# Substitutions in a minibinder against methylmalonyl-CoA epimerase

The target was methylmalonyl-CoA epimerase from Bacillales.

Target sequence: MNLQLFGPSAKLHHIGLAVNQIDSQYLDQEEITEDPIQRVKVGFVSIADASIELIQPLNDQSPIHNSLKKGNKFVHLCFEVDDIHESLSCAESHQFKVIQQPVPAAAFANRKIAWVYHREWGLFELLERDRTI

Starting sequence of the 88-residue minibinder: QRLSEKEFLKDISASGSGLMVQNPKGLQSGKVIDRYLDLLHDEYTKAKAKKGGKKLSKAQLDALMERVFKKVAAEAEAAEDEDDEDDQ

Folding the sequences together gives this model.
């Protein structure tokens, strides 16, 4: 059964995983983005055909530091969608709460992201599909 | 009286800061996210009532969200210490 929670255009974009430190064997400094607002460092790798966002604490004040001590590795799934507003309406019809309306994301060349939360399914990111024409 | 969930979510989701999403990344427990949203709902209702039903400014909302997040994080730390006693 294919659940169309975010509409028919949704495709998995990446999986976010919390790590204590991004291994320098896989990513150079230039490939790591620091986010002082989120207090994290992020970098992308592939595992087979899956894109993985590795999320490291920026400093001792990072909010993911405590989750890592407790062994919580999984952070979120991100789905790329054609029309982010239609996908948000679709998510709301499936009992998702919109906790962040679409905002430009610098990590994705100002493509818009939104965050939705479902009590049973958890936290999800929606990413506006790039239209390069 | 507490704001409706729809009105509450509409008001807080328009902040544009992303602070809620980024802070909950470190607290990936559904219980913690549920607690954060519940507490923020109550605090936002009170703050809006003090403004005569007017929305908080972006700066006021961001500050409120940060305070609520820190309180929830402190509660999660305290609950960790109590787990030893609950095991007997």
């Amino acid at each position: 059964m294919n659940l169309q929670l975010f509409g028919p255009s949704a495709k998995l974009h990446h999986i976010g995983l919390a790590v204590n430190q991004i291994d320098s064997q896989y990513l150079d400094q230039e490939e790591i983005t620091e986010d002082p607002i989120q207090r994290v460092k992020v970098g992308f790798v592939s595992i087979a055909d899956a894109s993985i966002e590795l999320i490291q604490p920026l400093n001792d004040q990072s909010p993911i530091h405590n989750s890592l001590k407790k062994g919580n590795k999984f952070v979120h799934l991100c789905f790329e969608v054609d029309d982010i507003h239609e996908s948000l309406s679709c998510a709301e019809s499936h009992q998702f709460k919109v906790i962040q309306q679409p905002v430009p994301a610098a990590a994705f060349a100002n493509r818009k992201i939104a965050w939705v939360y479902h009590r049973e399914w958890g936290l999800f990111e929606l990413l506006e599909r790039d239209r390069t024409i | 009286q507490r704001l409706s969930e729809k009105e509450f979510l509409k008001d807080i989701s328009a902040s544009g800061s992303g602070l809620m999403v980024q802070n909950p990344k470190g607290l990936q427990s559904g219980k913690v996210i549920d607690r954060y949203l519940d507490l923020l709902h109550d605090e936002y209702t009170k703050a809006k009532a003090k403004k005569g039903g007017k929305k908080l400014s972006k700066a006021q909302l961001d500050a409120l969200m940060e305070r609520v997040f820190k309180k929830v994080a402190a509660e999660a730390e305290a609950a960790e210490d109590e787990d030893d006693e609950d095991d007997q």

Every structure and binding outcome described here was predicted by computation, not measured.

## Trial 1: A14S

A14, in the binder's first helix, grazed Q101 in a target loop. Grafting A14S onto the starting design left its predicted grip essentially unchanged. Serine made the same glancing contact, so its hydroxyl apparently added little. The starting design remained the current lead.

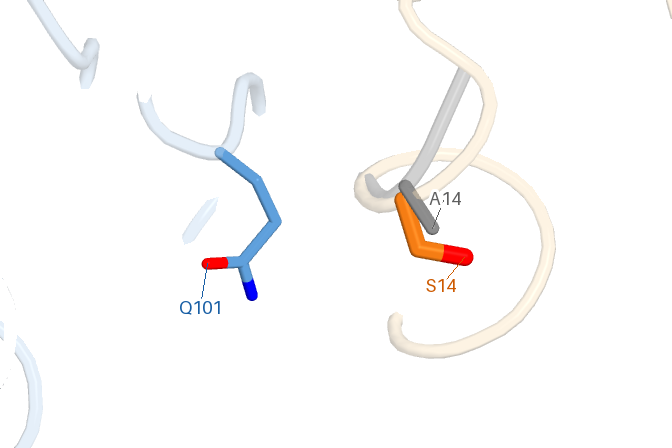
A14S beside target Q101, with the old side chain gray, the new one orange and target residues blue. The close-ups each come from a single predicted structure, whose polar contacts are dashed; the description keeps to bonds found in a majority of the models.

## Trial 2: I33A

I33, in the binder's third helix, rested against Y117 on a target strand. When I33A was introduced, predicted binding weakened. The variant could not be placed reliably on the target, probably because alanine was too short to cover the aromatic ring.

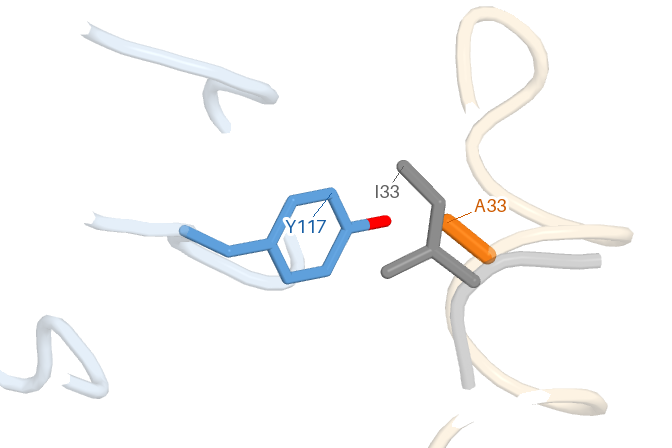
I33A and target Y117.

## Trial 3: E5N/V21T/E77L

Binder E5, in the first helix, formed a salt bridge with target K97. V21, in the second, lay against target Q100, and E77, in the fourth, brushed target N66. The predicted affinity conferred by E5N/V21T/E77L trailed that of the current lead. No dependable binding arrangement emerged. Losing the charge pair or making position 21 more polar could have contributed, but the effects were inseparable.

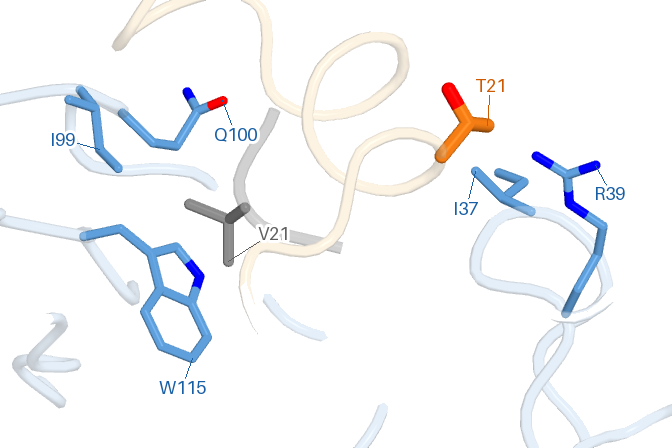
V21T laid onto the earlier pose, with target I37, R39, I99, Q100 and W115.

## Trial 4: E5I/I12E/G30F

Binder E5 paired with target K97, nearby I12 skimmed target I99, and the backbone of G30, in the third helix, hydrogen-bonded to target Y117. With E5I/I12E/G30F, binding was expected to decrease. The model gave no trustworthy placement. The missing salt bridge, a charge near nonpolar I99 and a ring replacing glycine were all plausible causes.

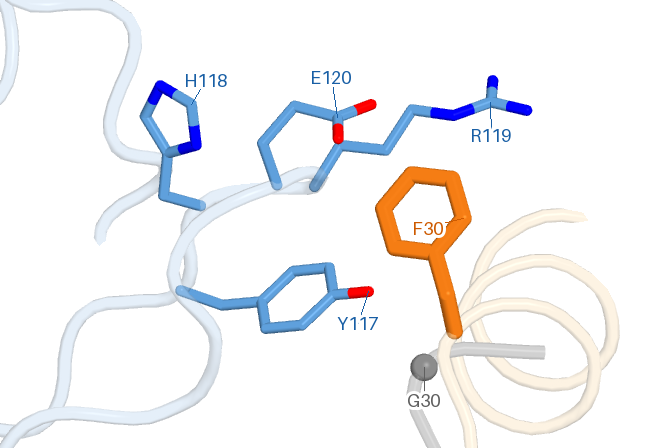
G30F laid onto the earlier pose, with target Y117, H118, R119 and E120.

## Trial 5: E80K

E80, in the binder's fourth helix, only just reached K70 on a target helix. The E80K variant was predicted to engage the target about as strongly as the current lead and was not kept. Lysine also grazed K70. Tolerance of a charge reversal suggested that this pairing mattered little.

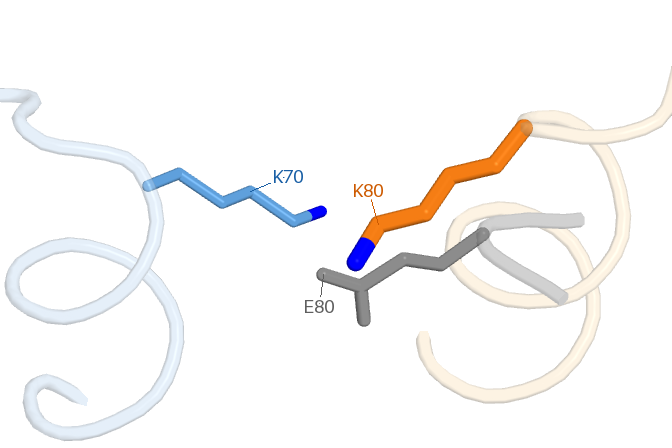
E80K and target K70.

## Trial 6: A14Y

Binder A14 made only fleeting contact with target Q101. Placing A14Y in the binding region disfavored predicted binding. The binder's position became uncertain. Since serine had been tolerated, the large, rigid ring may have been hard to accommodate beside the target loop.

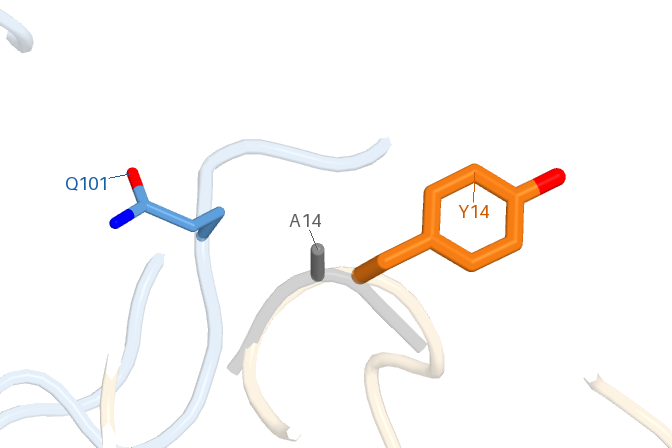
A14Y laid onto the earlier pose, beside target Q101.

## Trial 7: D34N

D34, in the binder's third helix, leaned on and hydrogen-bonded to target Y117 while forming a salt bridge with target R119. Grafting D34N onto the current lead loosened its predicted grip. No reliable complex was obtained. Asparagine has nearly the shape of aspartate but no charge, which pointed to the attraction to R119 as important.

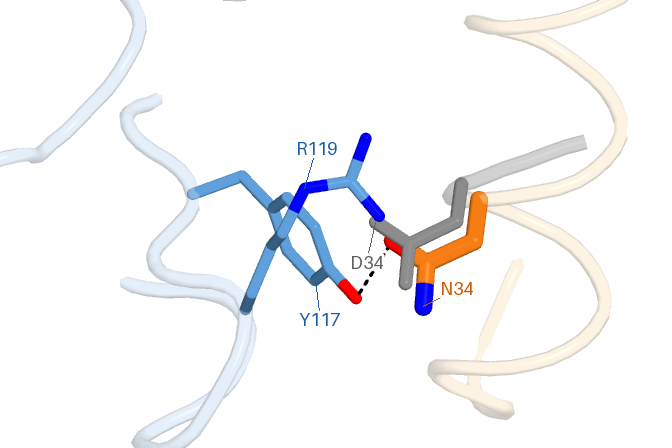
D34N with target Y117 and R119.

## Trial 8: I33R

Binder I33 offered a nonpolar surface to target Y117. When I33R was introduced, predicted binding weakened sharply. The model could not settle on a placement. A long, charged side chain probably suited this spot poorly; together with the alanine result, this suggested a need for hydrophobic bulk.

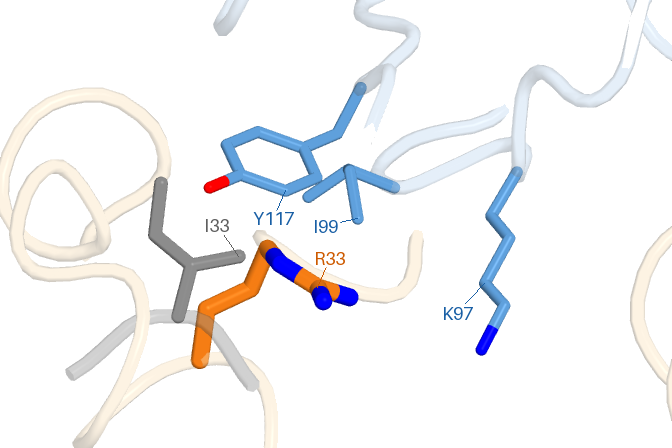
I33R with target K97, I99 and Y117.

## Trial 9: A14K

Binder A14 sat at the fringe of target Q101. The predicted affinity conferred by A14K roughly equaled that of the current lead, which was retained. Lysine lay more fully against Q101, with no evident benefit. Its flexibility may have let it fit where tyrosine had not.

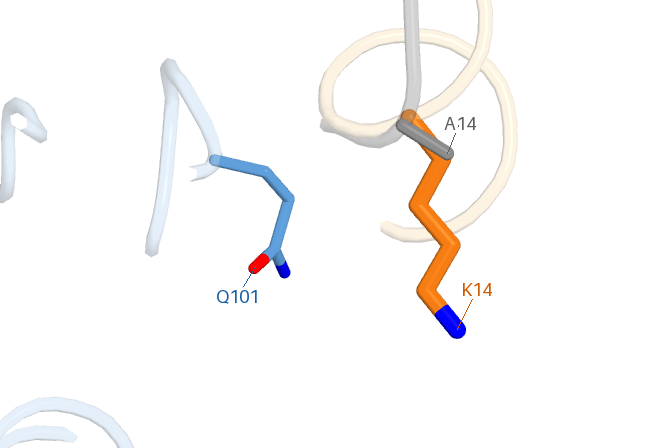
A14K and target Q101.

## Trial 10: L37I

L37, in the binder's third helix, pressed against target Y117. With L37I, binding was expected to stay about level, and the substitution was set aside. Isoleucine reached target K97 and I99 as well as Y117. However, binder S13 lost its backbone hydrogen bond with target Q101, and binder Q22 left target Q38, so gains and losses may have canceled.

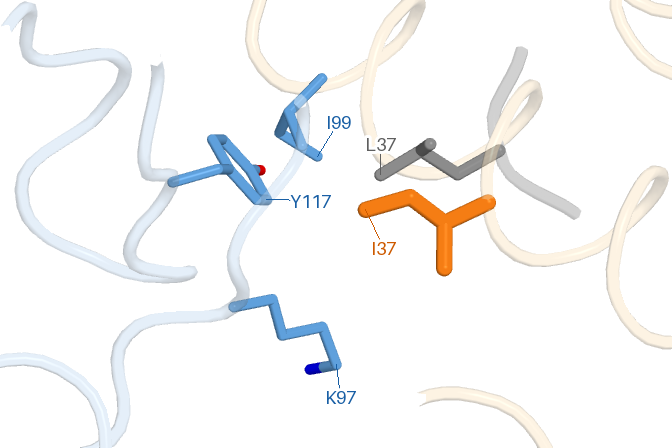
L37I with target K97, I99 and Y117.

## Trial 11: E80A

Binder E80 lightly touched target K70. The E80A variant was predicted to engage the target about as strongly as the current lead and was not adopted. Alanine skimmed target N66, K69 and K70. Elsewhere, binder P24 met target L123, while binder M20 and Q22 lost contact with target I99 and Q38, respectively. The glutamate side chain appeared dispensable here.

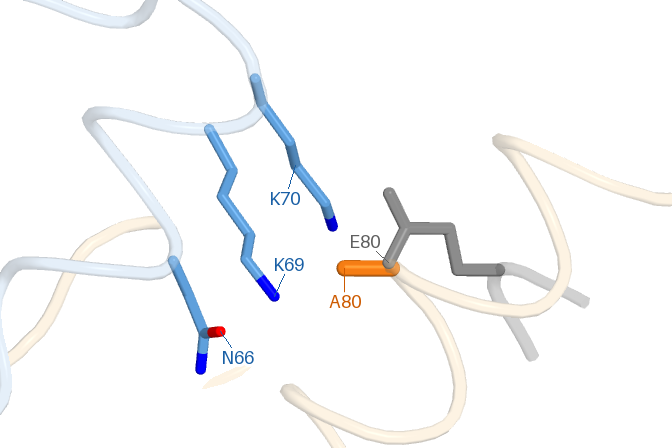
E80A with target N66, K69 and K70.

## Trial 12: E80Q

Binder E80 lay at the edge of target K70. E80Q had an essentially neutral influence on predicted binding, so the starting design remained the current lead. Glutamine kept the faint contact, again suggesting that charge here counted for little in this pose.

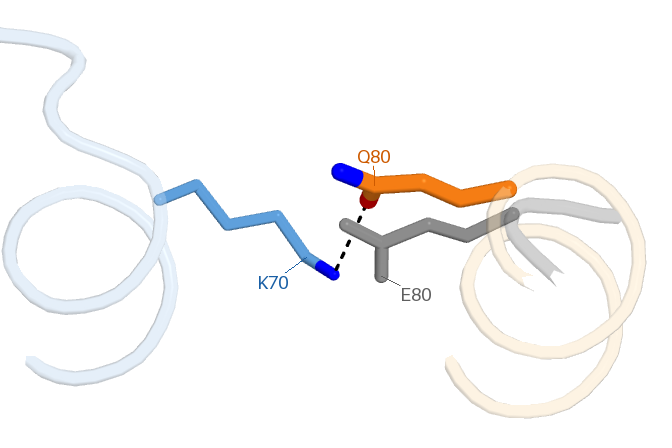
E80Q beside target K70, with the old binder laid onto the new pose.

## Trial 13: A14S/G30S/D87N

Binder A14 grazed target Q101, G30 hydrogen-bonded through its backbone to target Y117, and D87, in the binder's tail, had no lasting target contact. Grafting on A14S/G30S/D87N improved the predicted grip, and this variant became the current lead.

S30 kept the backbone bond and added side-chain hydrogen bonds to Y117 and the backbone of target R119. S14 still grazed Q101, and N87 stayed free. Binder N23 gained contacts with target Q38 and P63, while binder Q22 and Q28 lost theirs with target Q38 and V75, respectively. The small hydroxyl at position 30 offered a plausible explanation, but G30S was never tested alone.

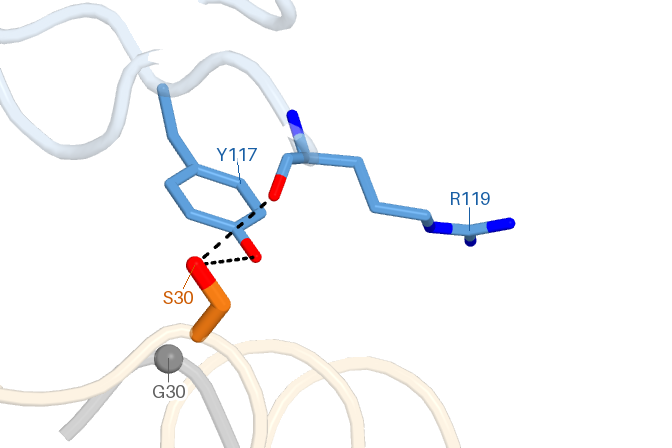
G30S with target Y117 and R119.

## Trial 14: E5A/K25R/I33V

Binder E5 paired with target K97, and binder I33 met target Y117. K25, in the binder's second helix, formed a salt bridge with target E53 and lay along target I55, V75 and W115. When E5A/K25R/I33V was introduced, predicted binding weakened greatly. No credible arrangement emerged. The lost charge pair, the broader arginine and the shorter valine could each have played a part.

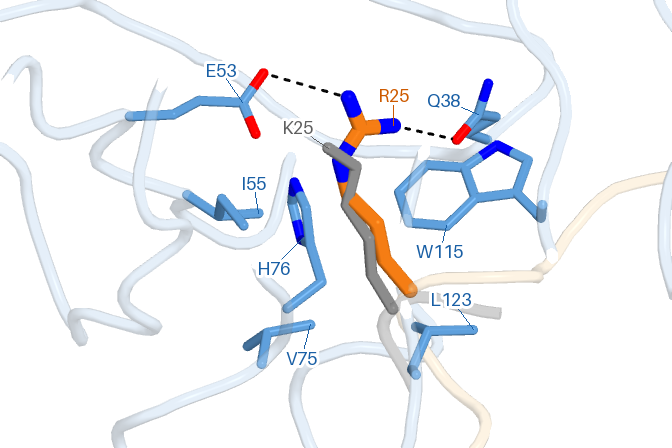
K25R with target Q38, E53, I55, V75, H76, W115 and L123.

## Trial 15: P24V

P24, in the binder's second helix, nestled against I99, W115 and L123 on the target's strands. The predicted affinity conferred by P24V far exceeded that of the current lead, and the substitution was carried forward.

The binder shifted. V24 contacted I99 and L123, binder V21 reached W115, and binder S13 gained contact with target Q100 and a hydrogen bond to Q101. The links from binder N23 to target Q38 and from binder K25 to target E53 disappeared. Valine kept the position nonpolar while removing proline's backbone constraint, which may have let the helix seat better.

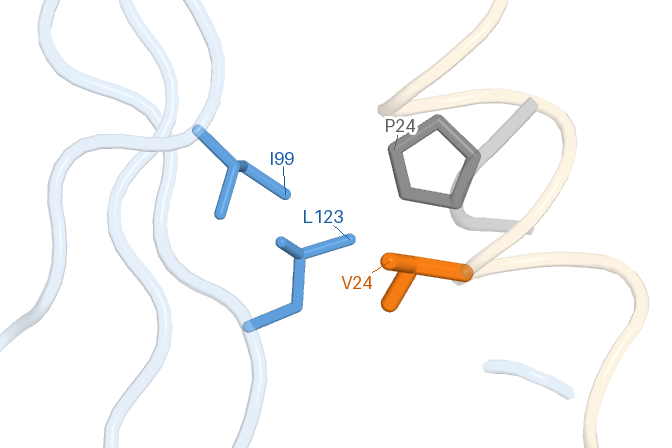
P24V with target I99 and L123, the old binder laid onto the new pose.

## Trial 16: E5D/F69M/E80G

Binder E5 formed a salt bridge with target K97, and binder E80 now formed one with target K70. F69, in the binder's fourth helix, covered target P63 and N66. With E5D/F69M/E80G, binding was expected to fall steeply. None of the new residues held a steady contact. Binder V24 also lost target L123, and binder K25 lost target I64 and S67. Shorter reach, the missing ring and glycine's tendency to destabilize helices were all possible causes.

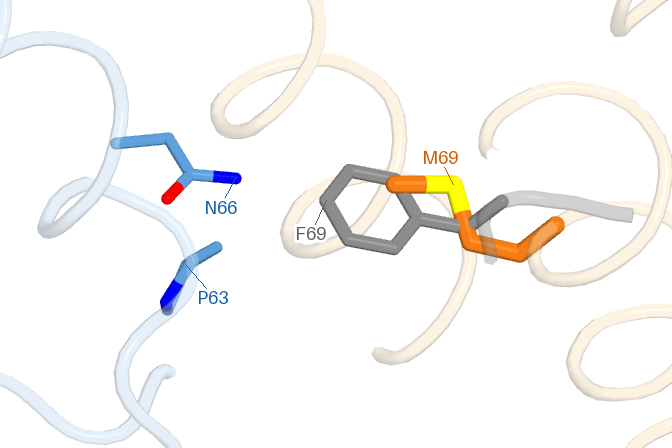
F69M with target P63 and N66.

## Trial 17: S13D

S13, in the binder's first helix, fitted against target V98, I99 and Q100 and hydrogen-bonded to Q101 through both backbone and side chain. The S13D variant was predicted to engage the target far less strongly than the current lead. Aspartate touched only Q101, bonding to its backbone, and binder E5 and L9 both lost target K97. New contacts elsewhere did not compensate. The larger, charged side chain probably pushed this helix away from the strand.

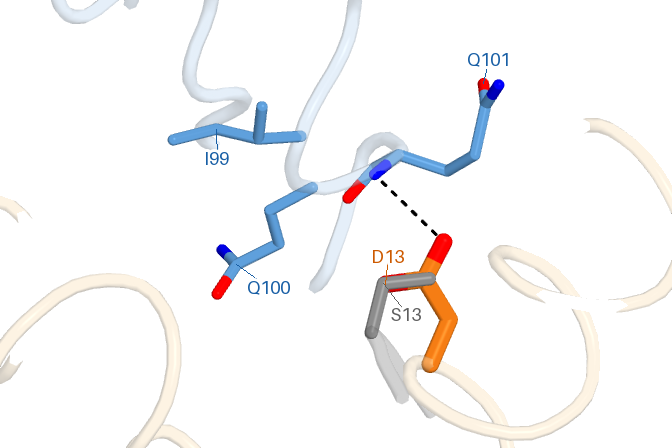
S13D with target I99, Q100 and Q101, the old binder laid onto the new pose.

## Trial 18: K25M

Binder K25, no longer paired with target E53, lay among target I64, F74, W115 and L123, and its backbone hydrogen-bonded to target S67. K25M favored predicted binding and was kept. Methionine contacted I64, V75, W115 and L123. Binder L19 gained contact with target R39, and binder Q22 and G26 gained hydrogen bonds to target S62 and S67, respectively. Methionine probably supplied similar reach without placing an unpaired charge in a hydrophobic pocket.

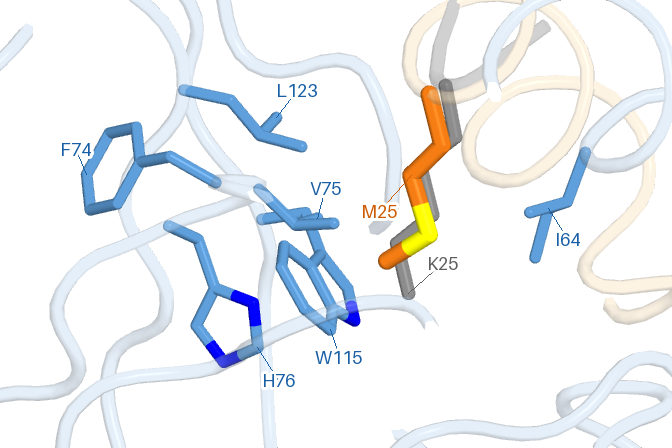
K25M with target I64, F74, V75, H76, W115 and L123.

## The final design and what the target wants

The best design carried A14S/P24V/K25M/G30S/D87N. It was predicted to bind far better than the starting design, with a confidently modelled interface.

Final sequence: QRLSEKEFLKDISSSGSGLMVQNVMGLQSSKVIDRYLDLLHDEYTKAKAKKGGKKLSKAQLDALMERVFKKVAAEAEAAEDEDDEDNQ

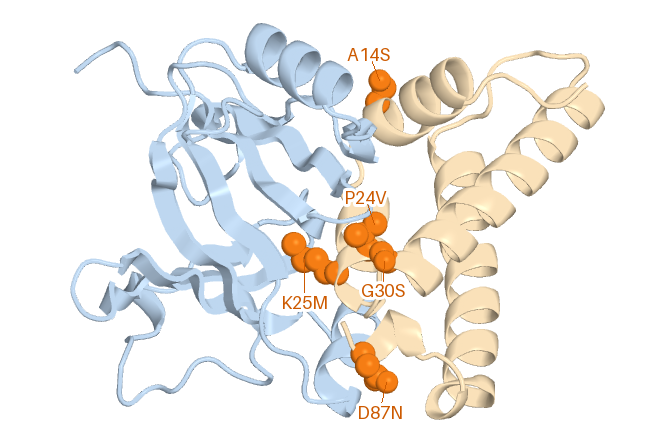
The final complex, with the target pale blue, the binder pale orange and side chains that differ from the start as orange spheres.

The predictions favored nonpolar side chains over target I64, V75, I99, W115 and L123, notably valine at binder position 24 and methionine at 25. Around target Y117 and R119, they favored isoleucine at binder position 33, leucine or isoleucine at 37, and a negative charge at 34. Beside target V98 through Q101, they favored a small, uncharged serine at binder position 13.

Serine at binder position 30, the salt bridge from binder E5 to target K97, and binder F69 against target P63 also featured in the final interface, though none was tested alone. Binder positions 14 and 80 were more forgiving in the starting design.

The predictions argued against proline at binder position 24, an unpaired lysine at 25, alanine or arginine at 33, loss of the charge at 34, aspartate at 13 and tyrosine at 14.